# Mutations in a Minibinder Against a DUF3168 Domain-Containing Protein

## The starting design and how it sits

The target is a DUF3168 domain-containing protein from Alcaligenaceae, and the binder is a 74-residue minibinder. Every structure and every outcome below is computed by a model, not measured, so whether any of these designs really binds is unknown.

Target sequence: MLDDVKAWIQAIIGSGYAYSMGMWVDNASNSASKICSIQAGGGSPPVVDTRHQRIRVVLLGGREQTPGGASDKATIMTDANALVRATLNGPVPCGTATINTISEPIGPGYTTESRPWVEVSFEILF

Starting design: SPYGRSPAEEARAFFRMIREDPAEGPGLYTEEVVRDNFAFFLEFSGYTPEDLGPEGQQAYRDFMADMRRKIAAQ

Predicted starting complex, target first:
Amino acid sequence: MLDDVKAWIQAIIGSGYAYSMGMWVDNASNSASKICSIQAGGGSPPVVDTRHQRIRVVLLGGREQTPGGASDKATIMTDANALVRATLNGPVPCGTATINTISEPIGPGYTTESRPWVEVSFEILF
Amino acid sequence: SPYGRSPAEEARAFFRMIREDPAEGPGLYTEEVVRDNFAFFLEFSGYTPEDLGPEGQQAYRDFMADMRRKIAAQ
């Protein structure tokens, strides 16, 4: 399930991100890395013969002061929009019935470590 | 399909994805983070630890041992 969801995301935004399934550590050794954090979005209880699940996908650039970090804001915004477009007219994650966005991308904002971020939330039906 | 996998098979696929991710970033993990990642797997899948059965629980123990070695090497 989660492996197929991550594979779908990676097929759209590429392997230039370090992928985290939930929590991750922000530190000096990853300060220049782009991060794709796939997090729980608060799911509804299962209904008869279907499962609703929600995820938050947070795209983060490298810290702004790192080499290349200044351009990552534009990159994560482009990739967030690509994820949205993929729900409108592309294949769904393997083993799912649908994937839809809940809202427009939220952001960009900055973390206390000066990483630009943008968030896209999805609802997935199995 | 994912719905055809047992809870233990789903857990093994999740652990393999984390261990074998070629885009793995440096220093992303502590034991607390790895436990949080597993809690997310359980929540997303709708499983309790008991649903994994002895096979899935052993797979989790093996995964934790592997991740502890990886964390220690960071």
């Amino acid at each position: 399930m989660l492996d197929d969801v991550k594979a779908w995301i990676q097929a759209i935004i590429g392997s230039g991100y370090a992928y985290s399934m939930g929590m991750w550590v922000d530190n000096a050794s990853n300060s220049a890395s782009k991060i794709c954090s796939i997090q729980a979005g608060g799911g509804s209880p299962p209904v008869v013969d279907t499962r609703h699940q929600r995820i938050r996908v947070v795209l983060l650039g490298g810290r702004e002061q790192t080499p290349g970090g200044a351009s990552d804001k534009a990159t994560i915004m482009t990739d967030a929009n690509a994820l949205v477009r993929a729900t409108l007219n592309g294949p769904v994650p393997c083993g799912t019935a649908t994937i839809n966005t809940i809202s427009e991308p939220i952001g960009p904002g900055y973390t206390t470590e000066s990483r630009p971020w943008v968030e896209v939330s999805f609802e997935i039906l199995f | 399909s994912p719905y055809g996998r047992s809870p233990a098979e789903e857990a093994r696929a999740f652990f393999r994805m984390i261990r074998e991710d070629p885009a793995e970033g440096p220093g992303l993990y502590t034991e607390e983070v790895v436990r949080d990642n597993f809690a997310f797997f359980l929540e997303f899948s709708g499983y309790t630890p008991e649903d994994l059965g002895p096979e899935g629980q052993q797979a989790y123990r093996d995964f934790m041992a592997d991740m502890r070695r990886k964390i220690a090497a960071q």

In the predicted complex, the binder lays two helices and the loop between them against the target. From helix 1, Phe14 and Met17 rest on the target's Leu2 and Met21, while Glu10 bonds to the backbone of the target's Met1. In the connecting loop, Asp21 forms a salt bridge with the target's Lys6, and Leu28 covers the target's Trp24. Helix 2 brings the largest greasy surface: Phe40 and Phe44 reach target residues including Leu2, Ile38, Ile55 and Phe126. Beside them, Asp36 and Asn37 bond to the backbone of the target's Met21 and Met23.

Each round changes the parent sequence, meaning the best design so far, and asks which way computed binding goes.

## Round 1: Ser45 to Ile

Ser45 sits on helix 2, next to Phe44. The mutation swaps a small polar side chain for a larger, greasy, branched one. Does the interface gain from the extra bulk?

Result: computed binding goes down by a large margin, and the parent sequence stays. In the parent, Ser45 offers a backbone hydrogen bond to the target's Arg51. With Ile45 the model no longer settles on a placement, so there are no new contacts to read. A likely reason is that a greasy side chain suits this polar spot poorly.

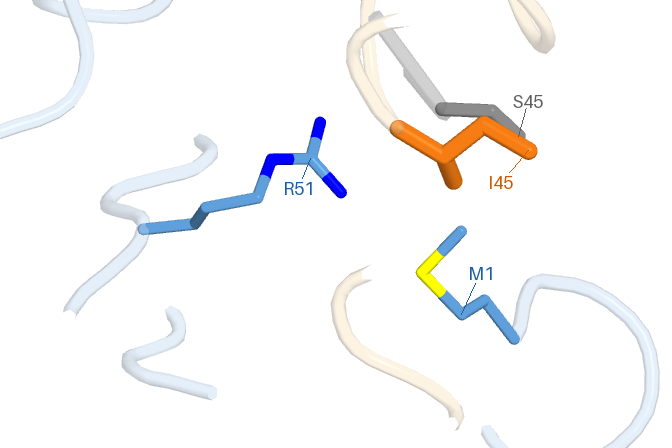
Ser45 to Ile, with old side chain gray, new one orange and target residues Met1 and Arg51 blue, the variant laid onto the parent's pose. In every panel, a dashed line is a polar contact in that particular model; the text counts only contacts that most of the models share.

## Round 2: Met17 to Asn, Asp21 to Gln, Phe40 to Asn

Three mutations arrive together: Met17 on helix 1 and Phe40 on helix 2 both become polar, and Asp21 in the loop gives up its charge. What does the model make of the set?

Result: computed binding goes down, and the drop is large. The parent's Met17 covers the target's Leu2, Asp3, Lys6 and Met21; Asp21 pairs with Lys6; Phe40 lies over Leu2, Met21, Ile38, Gln39 and Ala40. The triple mutant has no dependable pose. Putting amides where greasy side chains meet a greasy surface probably hurts, but the shares of the three cannot be separated. The parent sequence is kept.

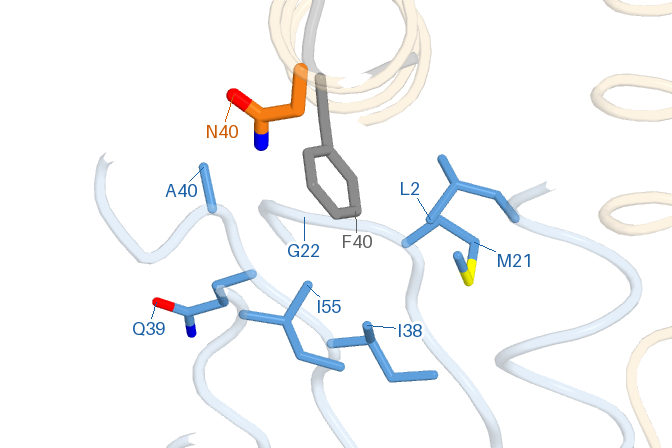
Phe40 to Asn, laid onto the parent's pose, with target residues Leu2, Met21, Gly22, Ile38, Gln39, Ala40 and Ile55.

## Round 3: Gly27 to Ser

Gly27 lies in the loop between the helices. Serine adds a small polar side chain where there was none. Is there room for it, and does it help?

Result: computed binding goes up by a large margin, and the Ser27 design becomes the parent sequence. Gly27 makes a backbone hydrogen bond to the target's Asn27. Ser27 keeps that bond and adds a second, also from its own backbone, to the target's Asn30. Nearby, Leu28 gains contact with the target's Ala18, while Phe44 loses one backbone bond, to Gln53. Serine is perhaps small enough to let the loop stay close to these polar neighbors.

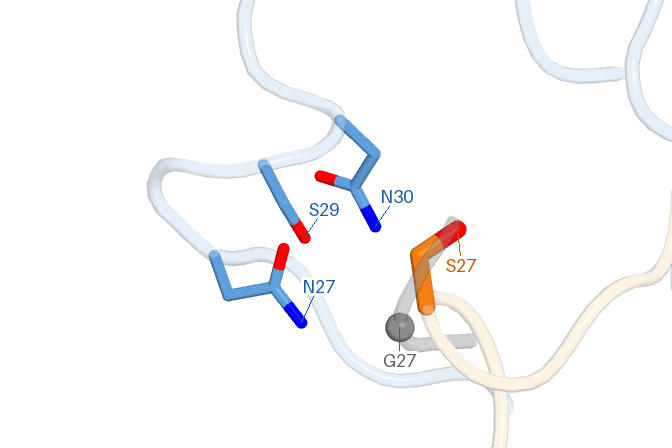
Gly27 to Ser, with target residues Asn27, Ser29 and Asn30.

## Round 4: Phe14 to Leu, Glu32 to Arg, Ser45 to Ala

Phe14 on helix 1 loses its ring, Glu32 on helix 2 reverses its charge, and Ser45 on helix 2 loses its hydroxyl. Can the interface absorb all three?

Result: a large fall in computed binding, so the parent sequence is unchanged. Before the mutations, Phe14 rests on the target's Leu2 and Met21, Glu32 touches Met23, and Ser45 holds its backbone bond to Arg51. Afterward the predicted placement is too uncertain to interpret. Losing the aromatic ring may contribute, though this round cannot assign the blame.

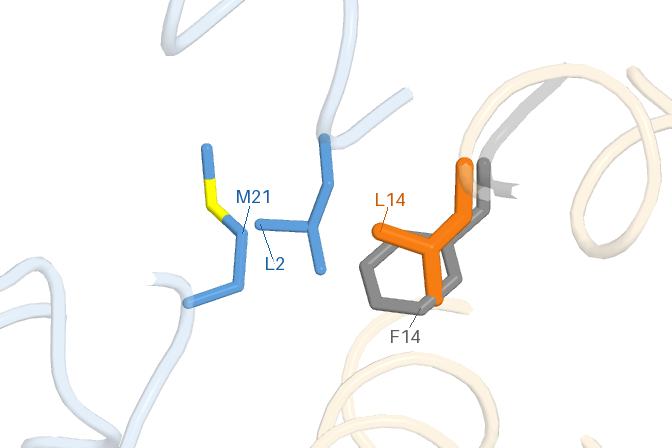
Phe14 to Leu, laid onto the parent's pose, with target residues Leu2 and Met21.

## Round 5: Asp21 to Asn, Glu24 to Asp, Arg35 to Leu

Two of these mutations are in the loop: Asp21 loses its charge, and Glu24 keeps its charge on a shorter side chain. The third turns Arg35, on helix 2, greasy. How much do such modest swaps matter?

Result: computed binding goes down, again by a large margin. The parent's Asp21 forms a salt bridge with the target's Lys6, and Glu24 lies against Tyr19; Arg35 has no steady partner. The variant yields no pose worth reading. Removing the charge that faces Lys6 is a plausible cause, but an unproven one in a set of three. The parent sequence carries on.

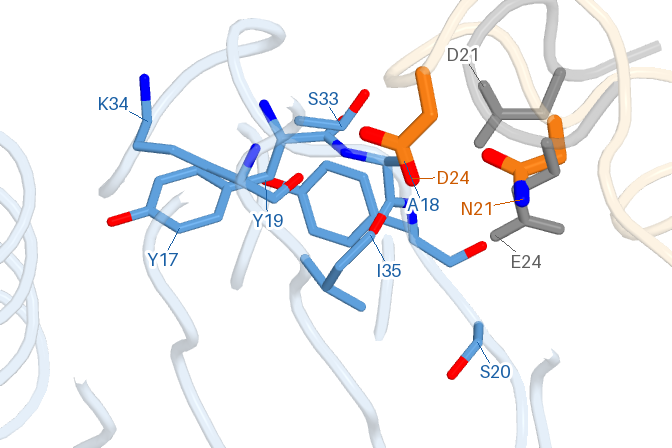
Asp21 to Asn and Glu24 to Asp, laid onto the parent's pose, with target residues Tyr17, Ala18, Tyr19, Ser20, Ser33, Lys34 and Ile35.

## Round 6: Ser45 to Phe

Position 45 on helix 2 now receives a large aromatic ring. Could it find a greasy partner on the target?

Result: it does find partners, yet computed binding goes down plainly. Phe45 lies against the target's Met1 and Leu2, but the backbone bond from position 45 to Arg51 disappears. The new greasy contact seems not to repay the loss of a polar residue here. The parent sequence keeps Ser45.

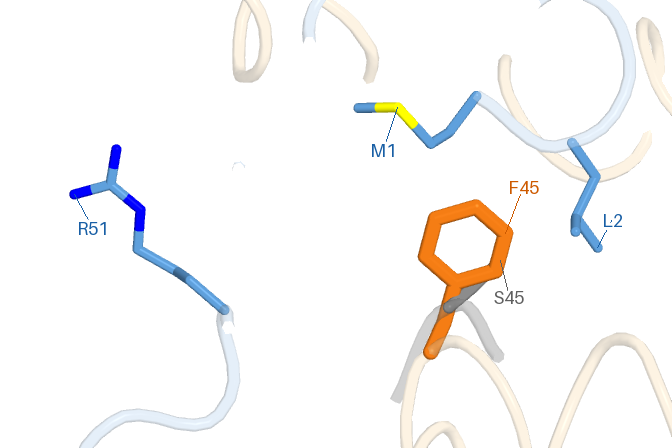
Ser45 to Phe, with target residues Met1, Leu2 and Arg51.

## Round 7: Tyr3 to Ser

Tyr3 is in the loop at the start of the binder. The mutation removes an aromatic ring and leaves a small polar side chain. Is the ring earning its place?

Result: computed binding hardly moves, so the parent sequence stands. Tyr3 touches the target's Gly95 and Phe126, and Ser3 holds nothing steadily. Elsewhere, Arg5 gains a salt bridge with the target's Asp4, while Leu28 loses Ala18. The gain in charge pairing may offset the lost ring contact.

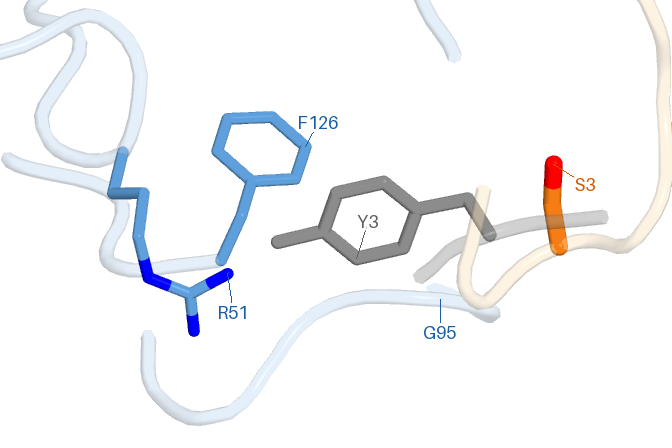
Tyr3 to Ser, with target residues Arg51, Gly95 and Phe126.

## Round 8: Phe14 to Met

Phe14 on helix 1 changes to methionine, which is also greasy but flexible and without a ring. Is greasiness enough at this position?

Result: apparently not, since computed binding goes down by a large margin. Phe14 covers both Leu2 and Met21 of the target; Met14 keeps only Met21. Asp21 gains a bond to the backbone of the target's Tyr19, and Phe41 reaches Leu2, but neither rescues the prediction. The flat, rigid ring probably fills this spot better. Phe14 remains in the parent sequence.

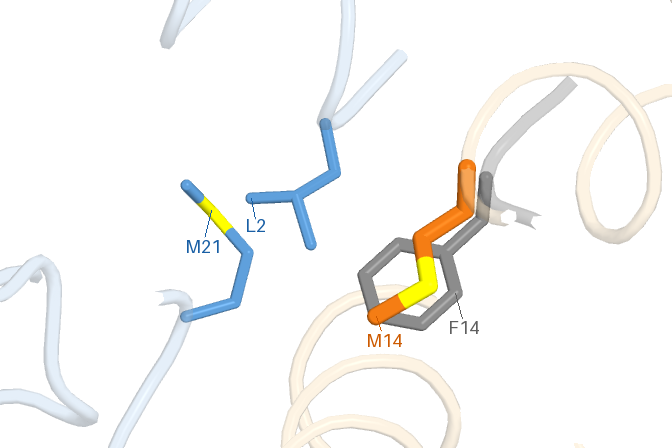
Phe14 to Met, with target residues Leu2 and Met21.

## Round 9: Asn37 to Phe

Asn37 sits on helix 2, one turn before Phe40. The mutation trades a polar amide for a bulky aromatic ring. Does more greasy surface help here?

Result: computed binding drops by a large margin. The side chain of Asn37 bonds to the backbone of the target's Met21 and Met23 and also rests on Met21. Phenylalanine cannot form those side-chain hydrogen bonds, which likely explains much of the fall, although the model offers no settled pose to confirm it. The parent sequence is retained.

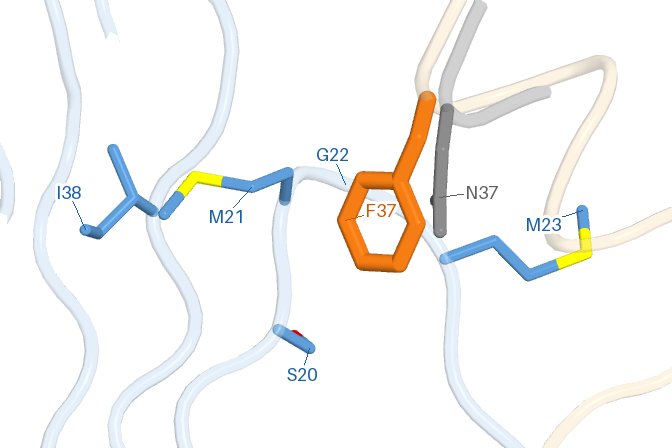
Asn37 to Phe, laid onto the parent's pose, with target residues Ser20, Met21, Gly22, Met23 and Ile38.

## Round 10: Phe14 to Ile, Ala23 to Trp, Ser45 to Glu

Helix 1 loses a ring at Phe14, the loop gains a very large one at Ala23, and Ser45 on helix 2 takes on a negative charge. What is the net effect?

Result: computed binding goes down, and far down. In the parent, Phe14 covers Leu2 and Met21, small Ala23 fits against the target's Ala18, and Ser45 bonds through its backbone to Arg51. The variant's placement is unreliable. Tryptophan may simply be too big beside Ala18, but the round does not isolate it. The parent sequence holds.

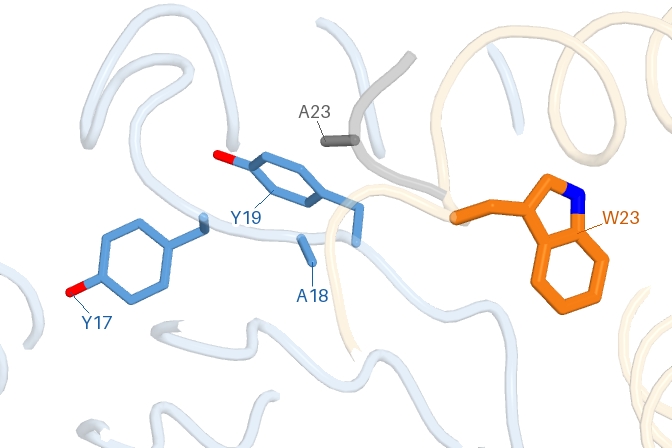
Ala23 to Trp, laid onto the parent's pose, with target residues Tyr17, Ala18 and Tyr19.

## Round 11: Tyr3 to Ser, Met17 to Leu, Val33 to Ala

The Tyr3 mutation returns with two greasy trims: Met17 on helix 1 becomes leucine, and Val33 on helix 2 becomes alanine. Do small reductions stay small?

Result: no, computed binding goes down by a large margin. Leu17 keeps all of Met17's contacts, with Leu2, Asp3, Lys6 and Met21. Ala33, however, loses Val33's hold on the target's Met23 and Trp24, and Ser27 loses both its backbone bonds. The shorter Ala33 is a reasonable suspect, not a proven one. The parent sequence stays.

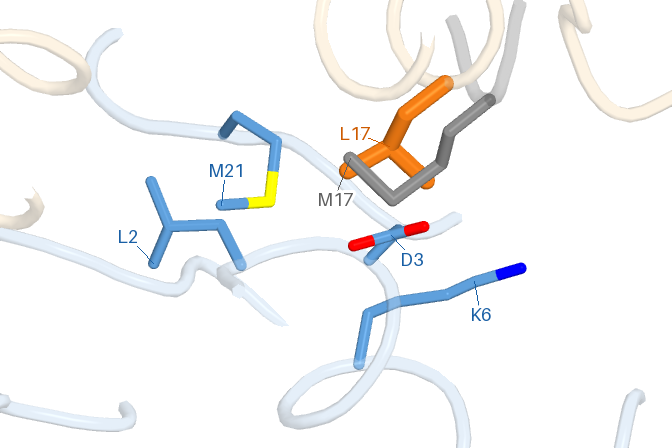
Met17 to Leu, with target residues Leu2, Asp3, Lys6 and Met21.

## Round 12: Tyr3 to Ser, Glu24 to Ala, Lys70 to Arg

Tyr3 to Ser now comes with Glu24 to Ala, which removes a charge from the loop, and Lys70 to Arg, which keeps the charge on helix 3. Which way does this set go?

Result: computed binding goes up plainly, and this triple mutant becomes the parent sequence. Glu24 rests on the target's Tyr19; Ala24 rests on Ala18 instead. Asp21 now bonds to the backbone of Tyr19, and Ser27 reaches Asn30 with its side chain in place of its backbone. Neither Ser3 nor residue 70 has a steady contact. A smaller residue 24 may let the loop settle differently, but the credit belongs to the set.

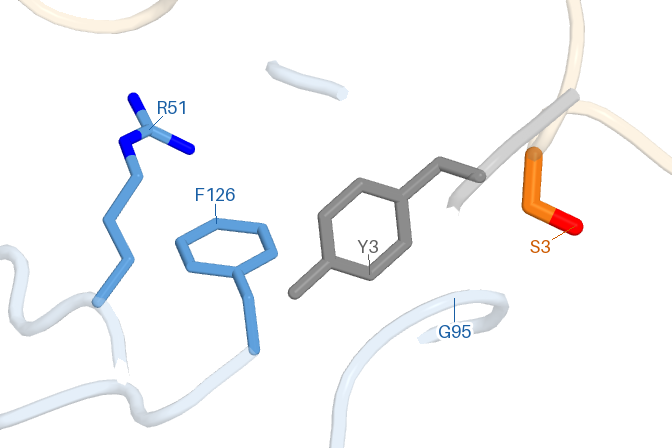
Tyr3 to Ser, with target residues Arg51, Gly95 and Phe126.

## Round 13: Ser1 to Thr, Ala13 to Ser, Phe44 to Met

Ser1 in the opening loop gains a methyl group, Ala13 on helix 1 gains a hydroxyl, and Phe44 on helix 2 gives up its ring for a flexible chain. Do the parts balance?

Result: computed binding goes down by a large margin, so the parent sequence is untouched. Ser13 gains a hydrogen bond to the target's Asp3, and Thr1 touches nothing steadily. Phe44, though, meets Met1, Leu2, Val5, Gln53, Ile55, Ile124 and Phe126, whereas Met44 keeps only Leu2 and Gln53 and adds Ala40. The lost aromatic surface is the likeliest cause, with the usual caution about combined mutations.

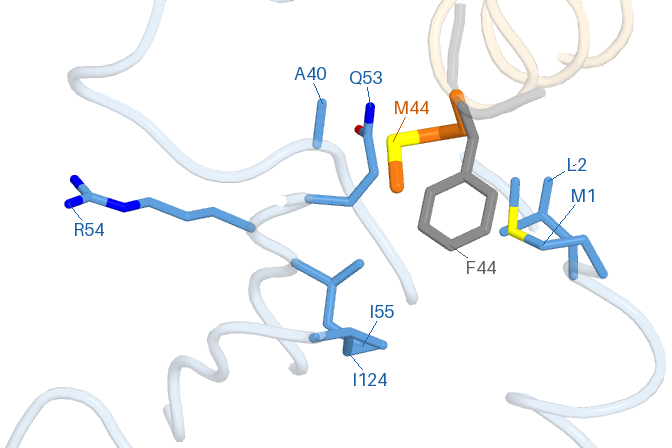
Phe44 to Met, with target residues Met1, Leu2, Ala40, Gln53, Arg54, Ile55 and Ile124.

## Round 14: Asp21 to Asn

Asp21, in the loop, is changed alone to its uncharged near-twin. Does the charge matter if the shape barely changes?

Result: computed binding falls by a large margin. Asn21 keeps the side-chain bond to the backbone of the target's Tyr19 but no longer rests on that residue. Ala24 loses Ala18, Ser27 loses Asn30, and Leu28 loses Trp24. The missing negative charge, in a region that includes the target's Lys6, is a plausible reason. Asp21 stays in the parent sequence.

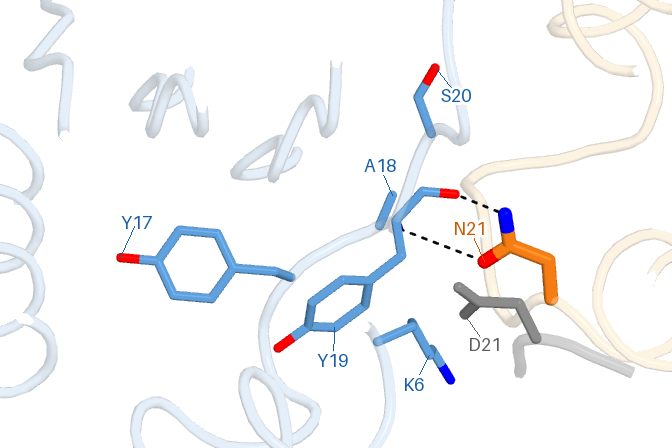
Asp21 to Asn, with target residues Lys6, Tyr17, Ala18, Tyr19 and Ser20.

## Round 15: Met17 to Leu, Ser45 to Phe, Pro49 to Phe

Leucine goes in at 17 on helix 1, and phenylalanine at both 45 on helix 2 and 49 in the loop beyond it. Does added greasy bulk pay off in this parent?

Result: computed binding goes down plainly. Leu17 keeps Asp3, Lys6 and Met21 but drops Leu2. Phe45 gains Met1 and Leu2, while Phe49, like Pro49 before it, has no steady contact. Ala24 and Ser27 also lose partners. A greasy residue 45 may again be unwelcome, though the set does not prove it. The parent sequence remains.

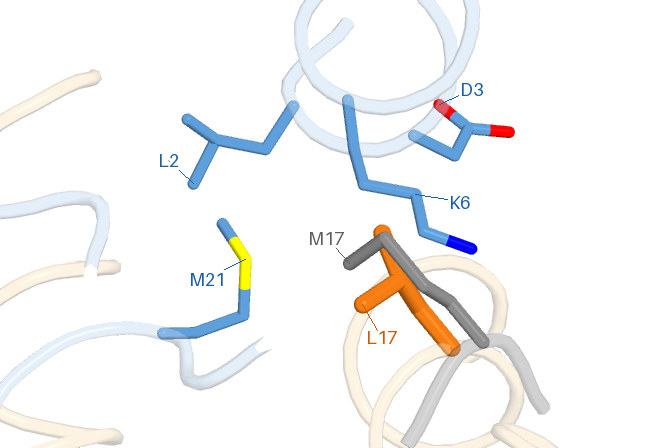
Met17 to Leu, with target residues Leu2, Asp3, Lys6 and Met21.

## Round 16: Ser45 to Glu

Position 45 on helix 2 is tested alone with a longer, negatively charged side chain. Is polarity acceptable here, even with the added size?

Result: computed binding stays about level, so the parent sequence is kept. Ser45 has only faint contact with the target's Met1 and Arg51. Glu45 bonds through its side chain to the backbone of Met1 and Leu2, and through its own backbone to Arg51. Meanwhile, Met17 loses Leu2, which may cancel some of the gain.

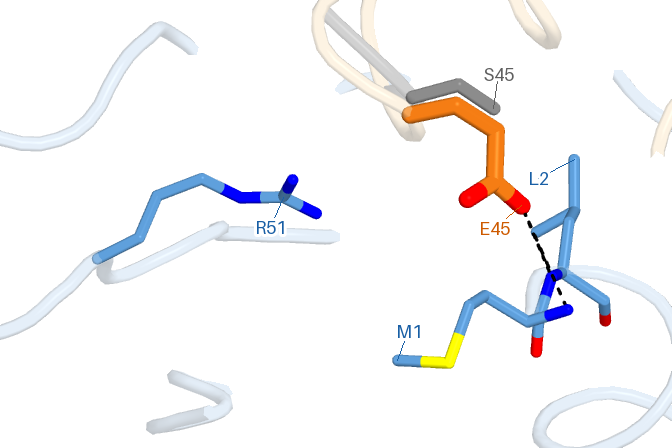
Ser45 to Glu, with target residues Met1, Leu2 and Arg51.

## The final design

The best design is the parent sequence from round 12. It differs from the start by Tyr3 to Ser, Glu24 to Ala, Gly27 to Ser and Lys70 to Arg, and its computed binding is far above the start.

Final design: SPSGRSPAEEARAFFRMIREDPAAGPSLYTEEVVRDNFAFFLEFSGYTPEDLGPEGQQAYRDFMADMRRRIAAQ

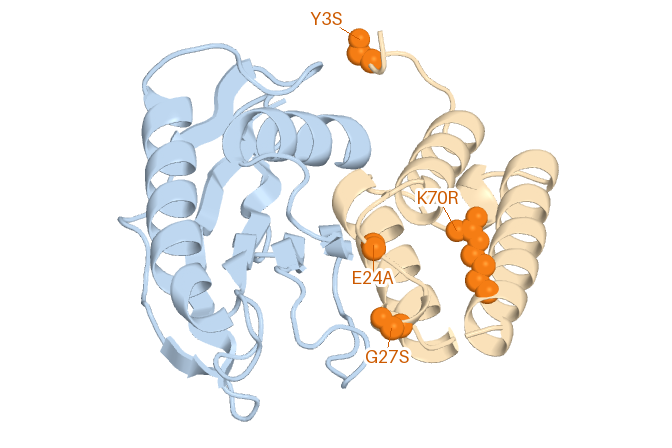
The whole final complex, target pale blue and binder pale orange, with the side chains that differ from the start shown as orange spheres.

## What this target wants from a binder

The predictions favor an aromatic, greasy core facing the target's Met1, Leu2, Met21, Ile55 and Phe126. Phe14 is the best supported part: methionine alone fails there, and leucine and isoleucine fail within sets. Phe40 and Phe44 look equally worth keeping, but their replacements were only tried in company. Met17 also belongs to this core; leucine can hold most of its contacts, yet its own effect is unknown.

Around that core, the predictions favor exact polar partners. Asn37 should keep its amide for the target's backbone at Met21 and Met23, and Asp21 should keep its negative charge. At position 27, serine is clearly preferred to glycine. Position 45 accepts serine or glutamate, while isoleucine and phenylalanine both lower computed binding.

The loop seems to favor small residues at 23 and 24 beside the target's Ala18, although neither was tested alone. Tyr3 appears dispensable. What to avoid, then, is greasy bulk at polar positions, loss of the rings in the core, and the assumption that a new contact always means stronger predicted binding.